Tuning a minibinder against Holliday junction resolvase

The target is Holliday junction resolvase: MPDAVNPSIGAKAPPPFVSFFVPGKSAPQGSKRHVGRGHMVESSKDLKPWRSDVAVFAQQAMAGRPIYVETALAMELTFVLPRPLSLPKTKPTPPAIKKPDTDKLERAILDALTHVVYDDDSRVIDLHGRKRTAEIGETPGVSIFIAPATEWNWR

The starting minibinder is: MSREERKAFRFARFLSKYGSPFGGFHFPAEVKGLVVVGIDTITIKFRNGKKIVLTADNVEEVIEKTEDPELRELLEKLRKVIREVFQ

Here is the predicted structure of the unmutated complex.
Amino acid sequence: MPDAVNPSIGAKAPPPFVSFFVPGKSAPQGSKRHVGRGHMVESSKDLKPWRSDVAVFAQQAMAGRPIYVETALAMELTFVLPRPLSLPKTKPTPPAIKKPDTDKLERAILDALTHVVYDDDSRVIDLHGRKRTAEIGETPGVSIFIAPATEWNWR
Amino acid sequence: MSREERKAFRFARFLSKYGSPFGGFHFPAEVKGLVVVGIDTITIKFRNGKKIVLTADNVEEVIEKTEDPELRELLEKLRKVIREVFQ
């Protein structure tokens, strides 16, 4: 039986795109607090495990292919946040207007993917991030899509 | 850019208009996550280390052989993604 591994387009090229979904509670990055002696620490204890999960799925999407090095990238992120437990199921799903901040959620993803998908997040020239509250029955998590910024190349 | 790559970019742009590509999905507790591999394969990763590799060619057979109702529901929704986007 041949392996069920996705066939690669040559071992020397990055994939044409990266797309995956990681269930879980998205953790923010960049909420620092001072702990004395001039040291600052990350406020979220959940951040490291979250970044690790994201990186694992990114590695699988890369399928052993080279990372992007000198390519302009577009990135789409959708953060599906847990529905408040106190909210009745009959109420409309509210907009996600409370913490965590969208940009801090984005920072966690951008940093988790460095040296996994690309060598530096400065390659991302087009970032579209959104957060929303999970609908009833919807699993919270993050949807991630990354590809060369080909709309520049098509125009 | 190849025809397949152009389909993949249209998939991404379609999904950006409608939110998460797996929006509204209920994931059984045993599912660790989902990943698109290449341009036409969805791999479901399970917490026990096993996986299901879905393509347009096998999705009907996988659904027919799946007894767990929650997993079957997820597979049926992924069939729609495969049919609407990867074909």

All structures and outcomes here are computed, so any statement about binding reflects a prediction and not a measurement.

What does L34I do? Leu34, in the binder's first strand, forms a backbone hydrogen bond with the target's Phe21. Predicted affinity increases, and this mutant becomes the running best. Ile34 keeps the bond while the pose shifts: the binder's Glu4 now packs on target Pro16 and forms a salt bridge with target Arg65, and the binder's Phe22 reaches target Phe20. Beta-branched residues suit strands, so isoleucine may steady this one in a better position.

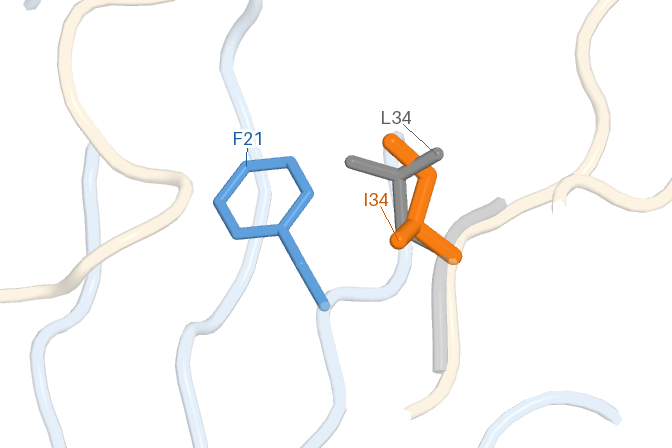
L34I beside target Phe21, with the old side chain in gray, the new one in orange and the target's residues in blue. Each close-up shows one of several predicted models, with close polar atoms joined by dashes; the text goes by what most predictions agree on, which may be fewer bonds.

How does V35E fare next door? The binder's Val35 nestles against the target's Phe20, Phe57, Gln60 and Ala61. Predicted affinity decreases sharply, and the swap is dropped. The mutant has no reliable pose, probably because this largely nonpolar pocket cannot make up for stripping water from a charged group.

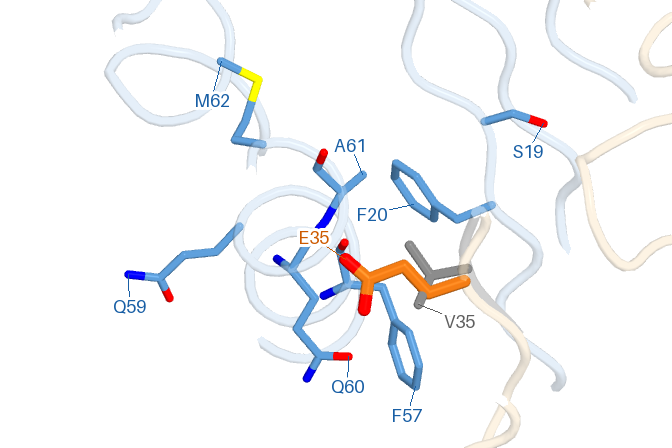
V35E, overlaid on the earlier design's pose, among target residues including Phe20, Phe57, Gln60 and Ala61.

What happens with S20W? Ser20, in a binder loop, hydrogen-bonds to the target's Ser143. The result is a large decrease in predicted affinity, so serine stays. Tryptophan only grazes Ser143, and the binder's Phe22 loses its hold on target Phe20. The bulky ring seems to cost a polar contact and unsettle the loop as well.

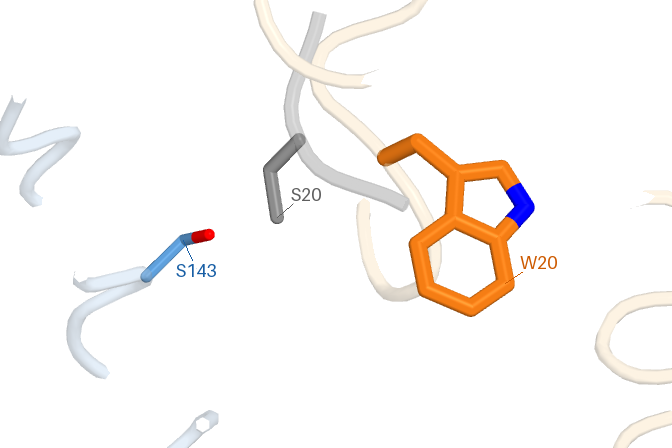
S20W next to target Ser143.

Further along that loop, what comes of F25E? The binder's Phe25 makes a backbone hydrogen bond with the target's Thr139. Predicted affinity decreases, and the running best stands. Glu25 merely brushes target Ile136, Gly137 and Glu138, and the bond to Thr139 is gone, as is the one from the binder's Gly24 to Glu138. Repulsion between the two glutamates may push the loop away.

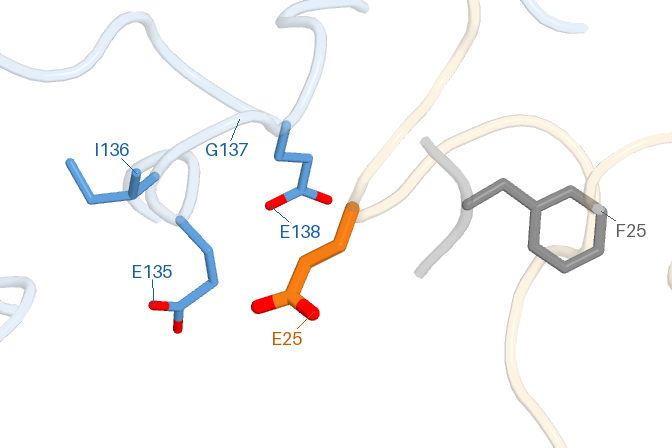
F25E near target Glu135, Ile136, Gly137 and Glu138, with the old binder overlaid on the new pose.

What is the effect of E4K, in the binder's first helix? Glu4 rests on the target's Pro16 and pairs with its Arg65. Predicted affinity decreases steeply, and glutamate is kept. No dependable pose emerges. Lysine would face Arg65 with a like charge, which plausibly turns an attraction into a repulsion.

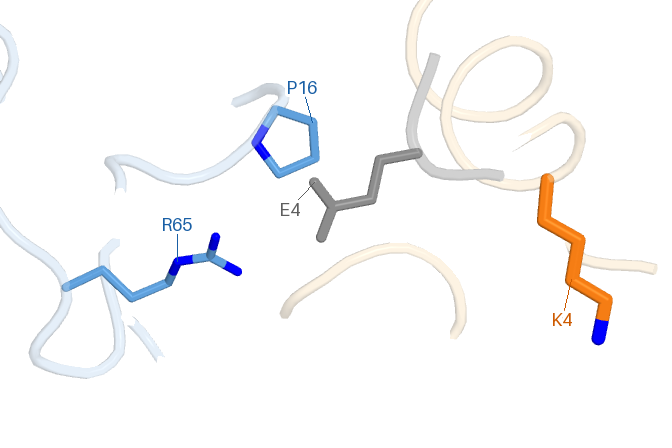
E4K, overlaid on the earlier design's pose, near target Pro16 and Arg65.

And F9R, in the same helix? In the running best, Phe9 has no consistent contact with the target. This time predicted affinity increases, and Arg9 is carried forward with Ile34. The arginine forms a salt bridge with the target's Glu151. Its long, charged side chain appears to use a partner that an aromatic ring could not.

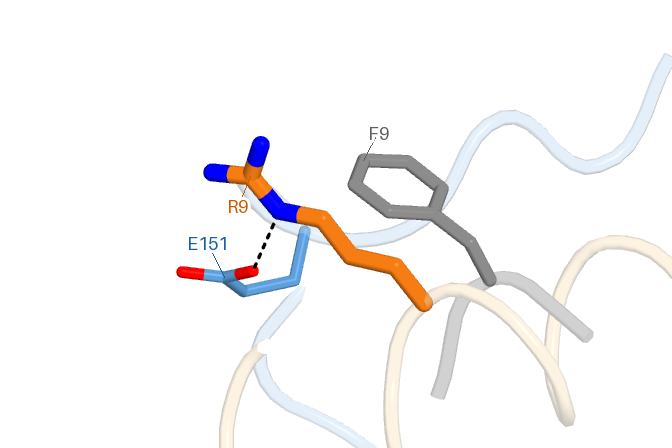
F9R with target Glu151.

Back in the first strand, what does K32I bring? The binder's Lys32 lies against the ring of the target's Phe57. It brings a large decrease in predicted affinity and is discarded. The mutant finds no convincing pose. Although isoleucine is nonpolar, it lacks lysine's reach and positive charge, both of which may matter with the target's Asp53 nearby.

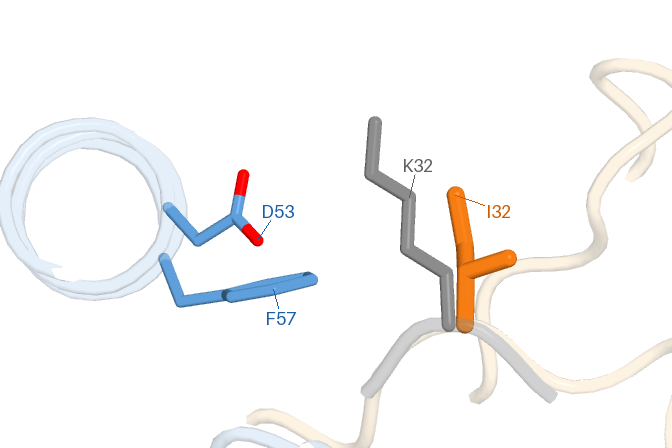
K32I near target Asp53 and Phe57.

How does K32E compare, replacing the same lysine on Phe57? Predicted affinity again decreases heavily against the running best, which remains in place. The pose is uncertain here too. Glutamate would set a negative charge near the target's Asp53, and the two swaps together suggest that this site prefers a positive one.

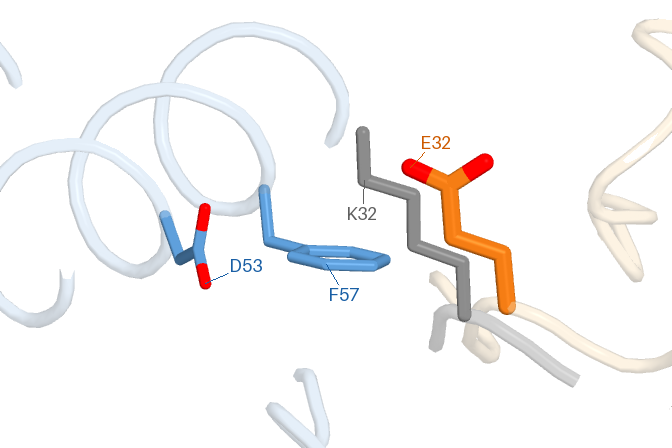
K32E near target Asp53 and Phe57.

What about K32R/T43V? Lys32 still leans on target Phe57, while Thr43, in the binder's second strand, makes no lasting target contact. Predicted affinity increases, and both swaps enter the running best. Arg32 keeps the packing on Phe57 and adds a salt bridge to target Asp53. Val43 stays off the target, though it might stabilize its own strand. The salt bridge is a tempting explanation, but the swaps arrive together and neither can be credited alone.

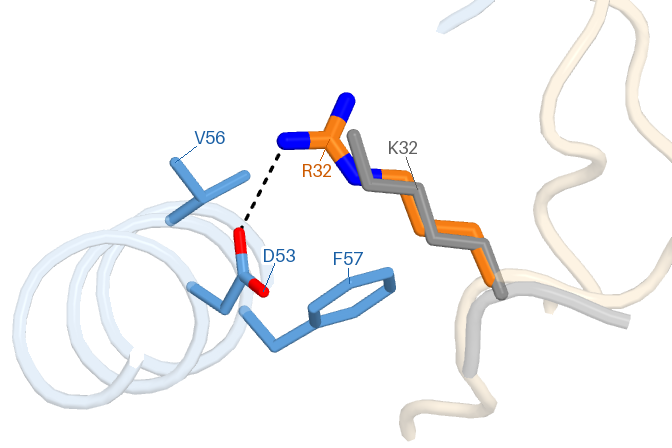
The K32R swap beside target Asp53, Val56 and Phe57.

Where does V36Y lead? Val36, in the binder's first strand, packs on the target's Phe17 and Ser19 and forms a backbone hydrogen bond with Ser19. A large decrease in predicted affinity follows, so valine remains. Tyrosine keeps all these contacts, but the binder's Ile34 stops packing on target Phe21. The larger ring may distort the strand's fit, although the contacts hardly explain so big a loss.

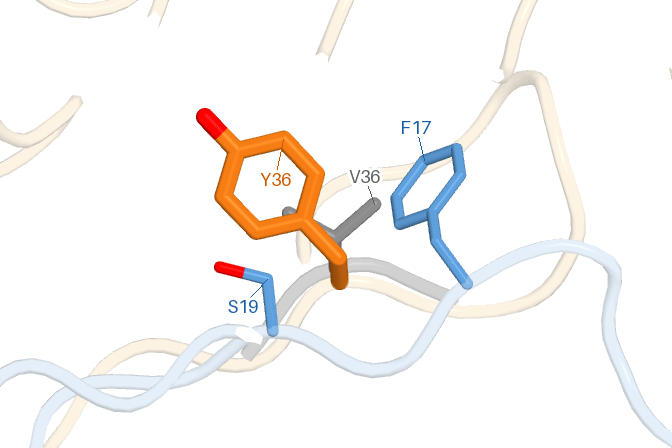
V36Y against target Phe17 and Ser19.

What does K7R/R32K change? Lys7, in the binder's first helix, only skims target Phe17, while Arg32 pairs with target Asp53 and packs on Phe57. Predicted affinity holds about level, and the running best keeps Lys7 and Arg32. Arg7 is as marginal a contact as the lysine was, and Lys32 retains Phe57 but loses the salt bridge. Unless Arg7 compensates in some unseen way, that bridge is dispensable and either positive residue serves at position 32.

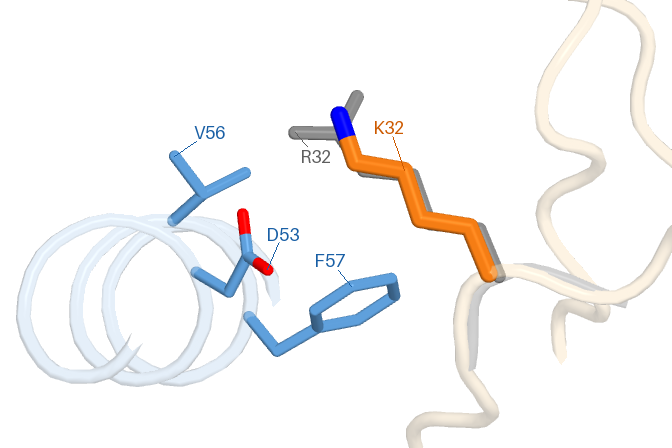
The R32K swap beside target Asp53, Val56 and Phe57.

How does F25M/V37A turn out? The binder's Phe25 has its backbone bond to target Thr139, and Val37, in the first strand, lightly touches target Gln60 and Ala63. Predicted affinity decreases greatly, and neither swap is kept. Met25 preserves the backbone bond, Ala37 has no stable contact, and the binder's Val35 comes away from target Phe57. The smaller side chains may give the loop or strand less support, but the blame cannot be assigned to either one.

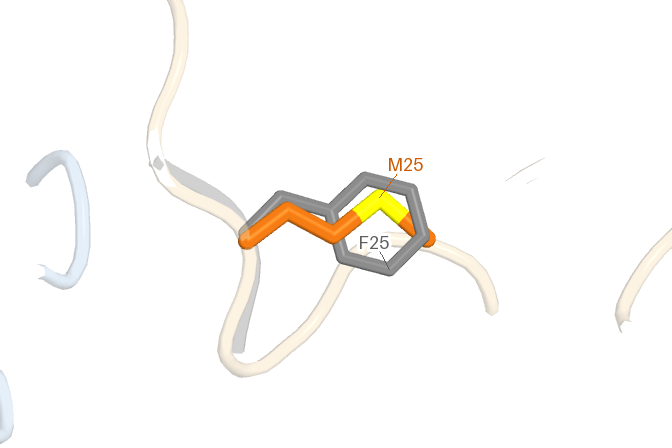
The F25M swap, with no target residue close enough to be drawn.

What would R32F do, given that the binder's Arg32 engages both Asp53 and Phe57 on the target? Predicted affinity decreases markedly, and arginine stays. Phe32 packs on both residues but cannot form a salt bridge. The binder's Glu5 also moves away from the like-charged target Glu151, evidently without rescuing the mutant. With lysine and arginine tolerated, and isoleucine, glutamate and phenylalanine all costly, the likely requirement is a long, positive side chain.

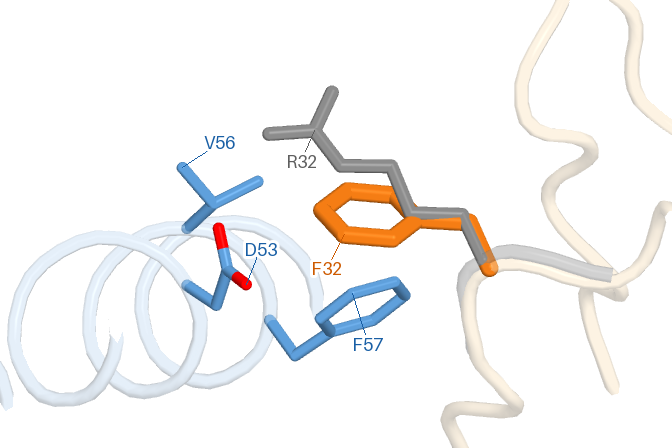
R32F beside target Asp53, Val56 and Phe57.

How is F11M received? Phe11, in the binder's first helix, sits against the target's Phe17, Ser19 and Phe145. Predicted affinity is essentially unchanged, and the running best retains phenylalanine. Met11 gives up Ser19 but still reaches both target rings, suggesting that nonpolar bulk matters more here than aromaticity.

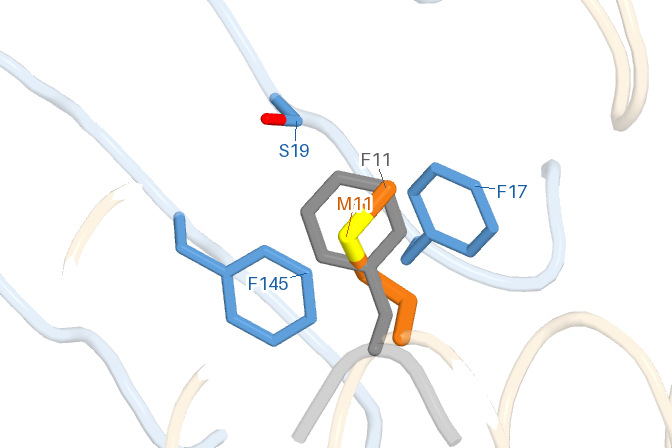
F11M among target Phe17, Ser19 and Phe145.

What follows from G23T? Gly23, in the binder's loop, makes only glancing contact with the target's Arg132 and Glu138. Predicted affinity increases, making this mutant the running best. Thr23 packs on target Phe21 and Val80, while the binder's Ile34 loses its packing on Phe21. A small branched side chain probably fills space that glycine left empty, and it may also stiffen the loop.

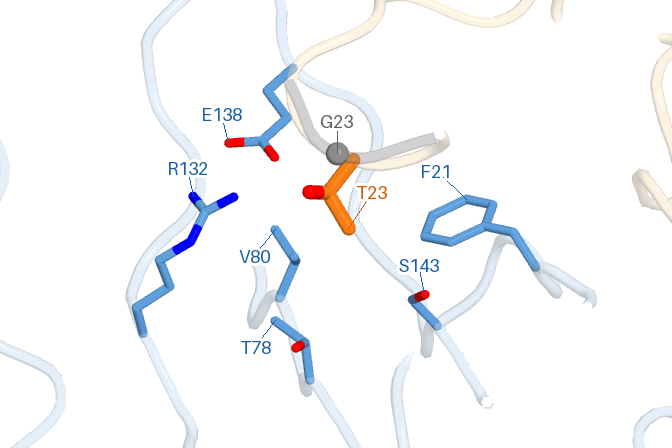
G23T among target Phe21, Thr78, Val80, Arg132, Glu138 and Ser143.

And what of G24V, one residue along? The binder's Gly24 hydrogen-bonds through its backbone to the target's Glu138. Predicted affinity decreases by a wide margin, and the swap is set aside. Val24 keeps the bond and packs on Glu138, and the binder gains hydrogen bonds from Thr23 to target Arg132 and from the Phe25 backbone to target Thr139. These added contacts do not explain the loss. One possibility is that the loop needs a backbone shape that glycine adopts easily and valine does not.

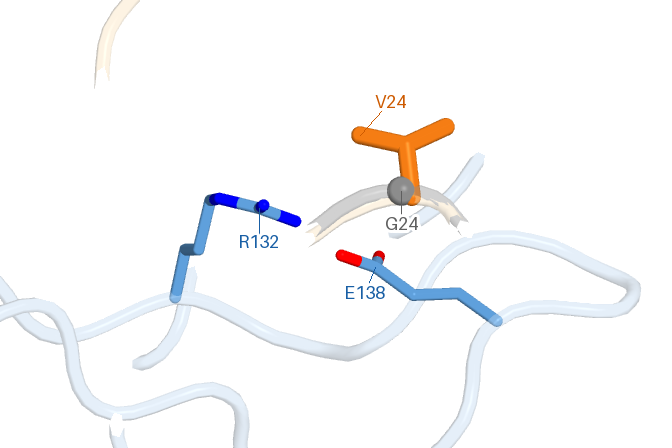
G24V near target Arg132 and Glu138.

The best design overall carries F9R/G23T/K32R/L34I/T43V, with a confidently modelled interface and a predicted affinity far above that of the start. Its sequence is: MSREERKARRFARFLSKYGSPFTGFHFPAEVRGIVVVGIDTIVIKFRNGKKIVLTADNVEEVIEKTEDPELRELLEKLRKVIREVFQ

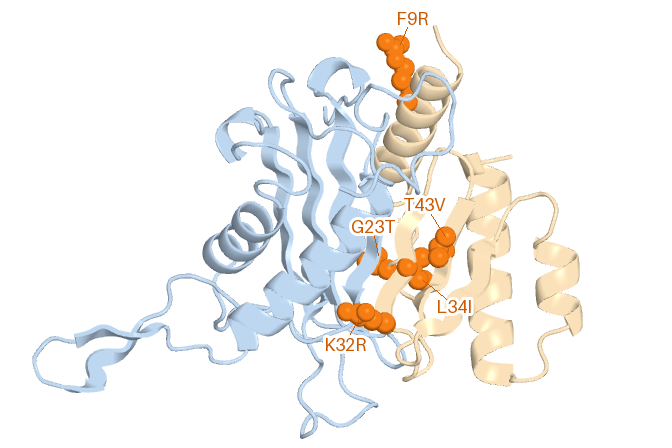
The final complex, with the target in pale blue, the binder in pale orange and the side chains that differ from the start as orange spheres.

What, then, does this target want from a binder? The predictions favor a strand whose backbone pairs with the target's Ser19 and Phe21, with compact, branched, nonpolar residues at binder positions 34 to 36. Val35 fills the pocket formed by target Phe20, Phe57, Gln60 and Ala61. Charge at position 35 and a large ring at 36 are best avoided.

Around that strand, the predictions favor matched charges: glutamate at binder position 4 for target Arg65, arginine at 9 for target Glu151, and arginine or lysine at 32 by target Asp53 and Phe57. Reversing the charge at 4 or 32, or making 32 nonpolar, is predicted to be costly. Position 11 accepts phenylalanine or methionine against target Phe17 and Phe145.

In the binder's loop, the predictions favor Ser20 to bond with target Ser143, Thr23 to pack on target Phe21 and Val80, and Gly24 and Phe25 with their backbones bonded to target Glu138 and Thr139. They disfavor bulk at positions 20 and 24 and a negative charge at 25, even when a larger side chain seems to offer more contact.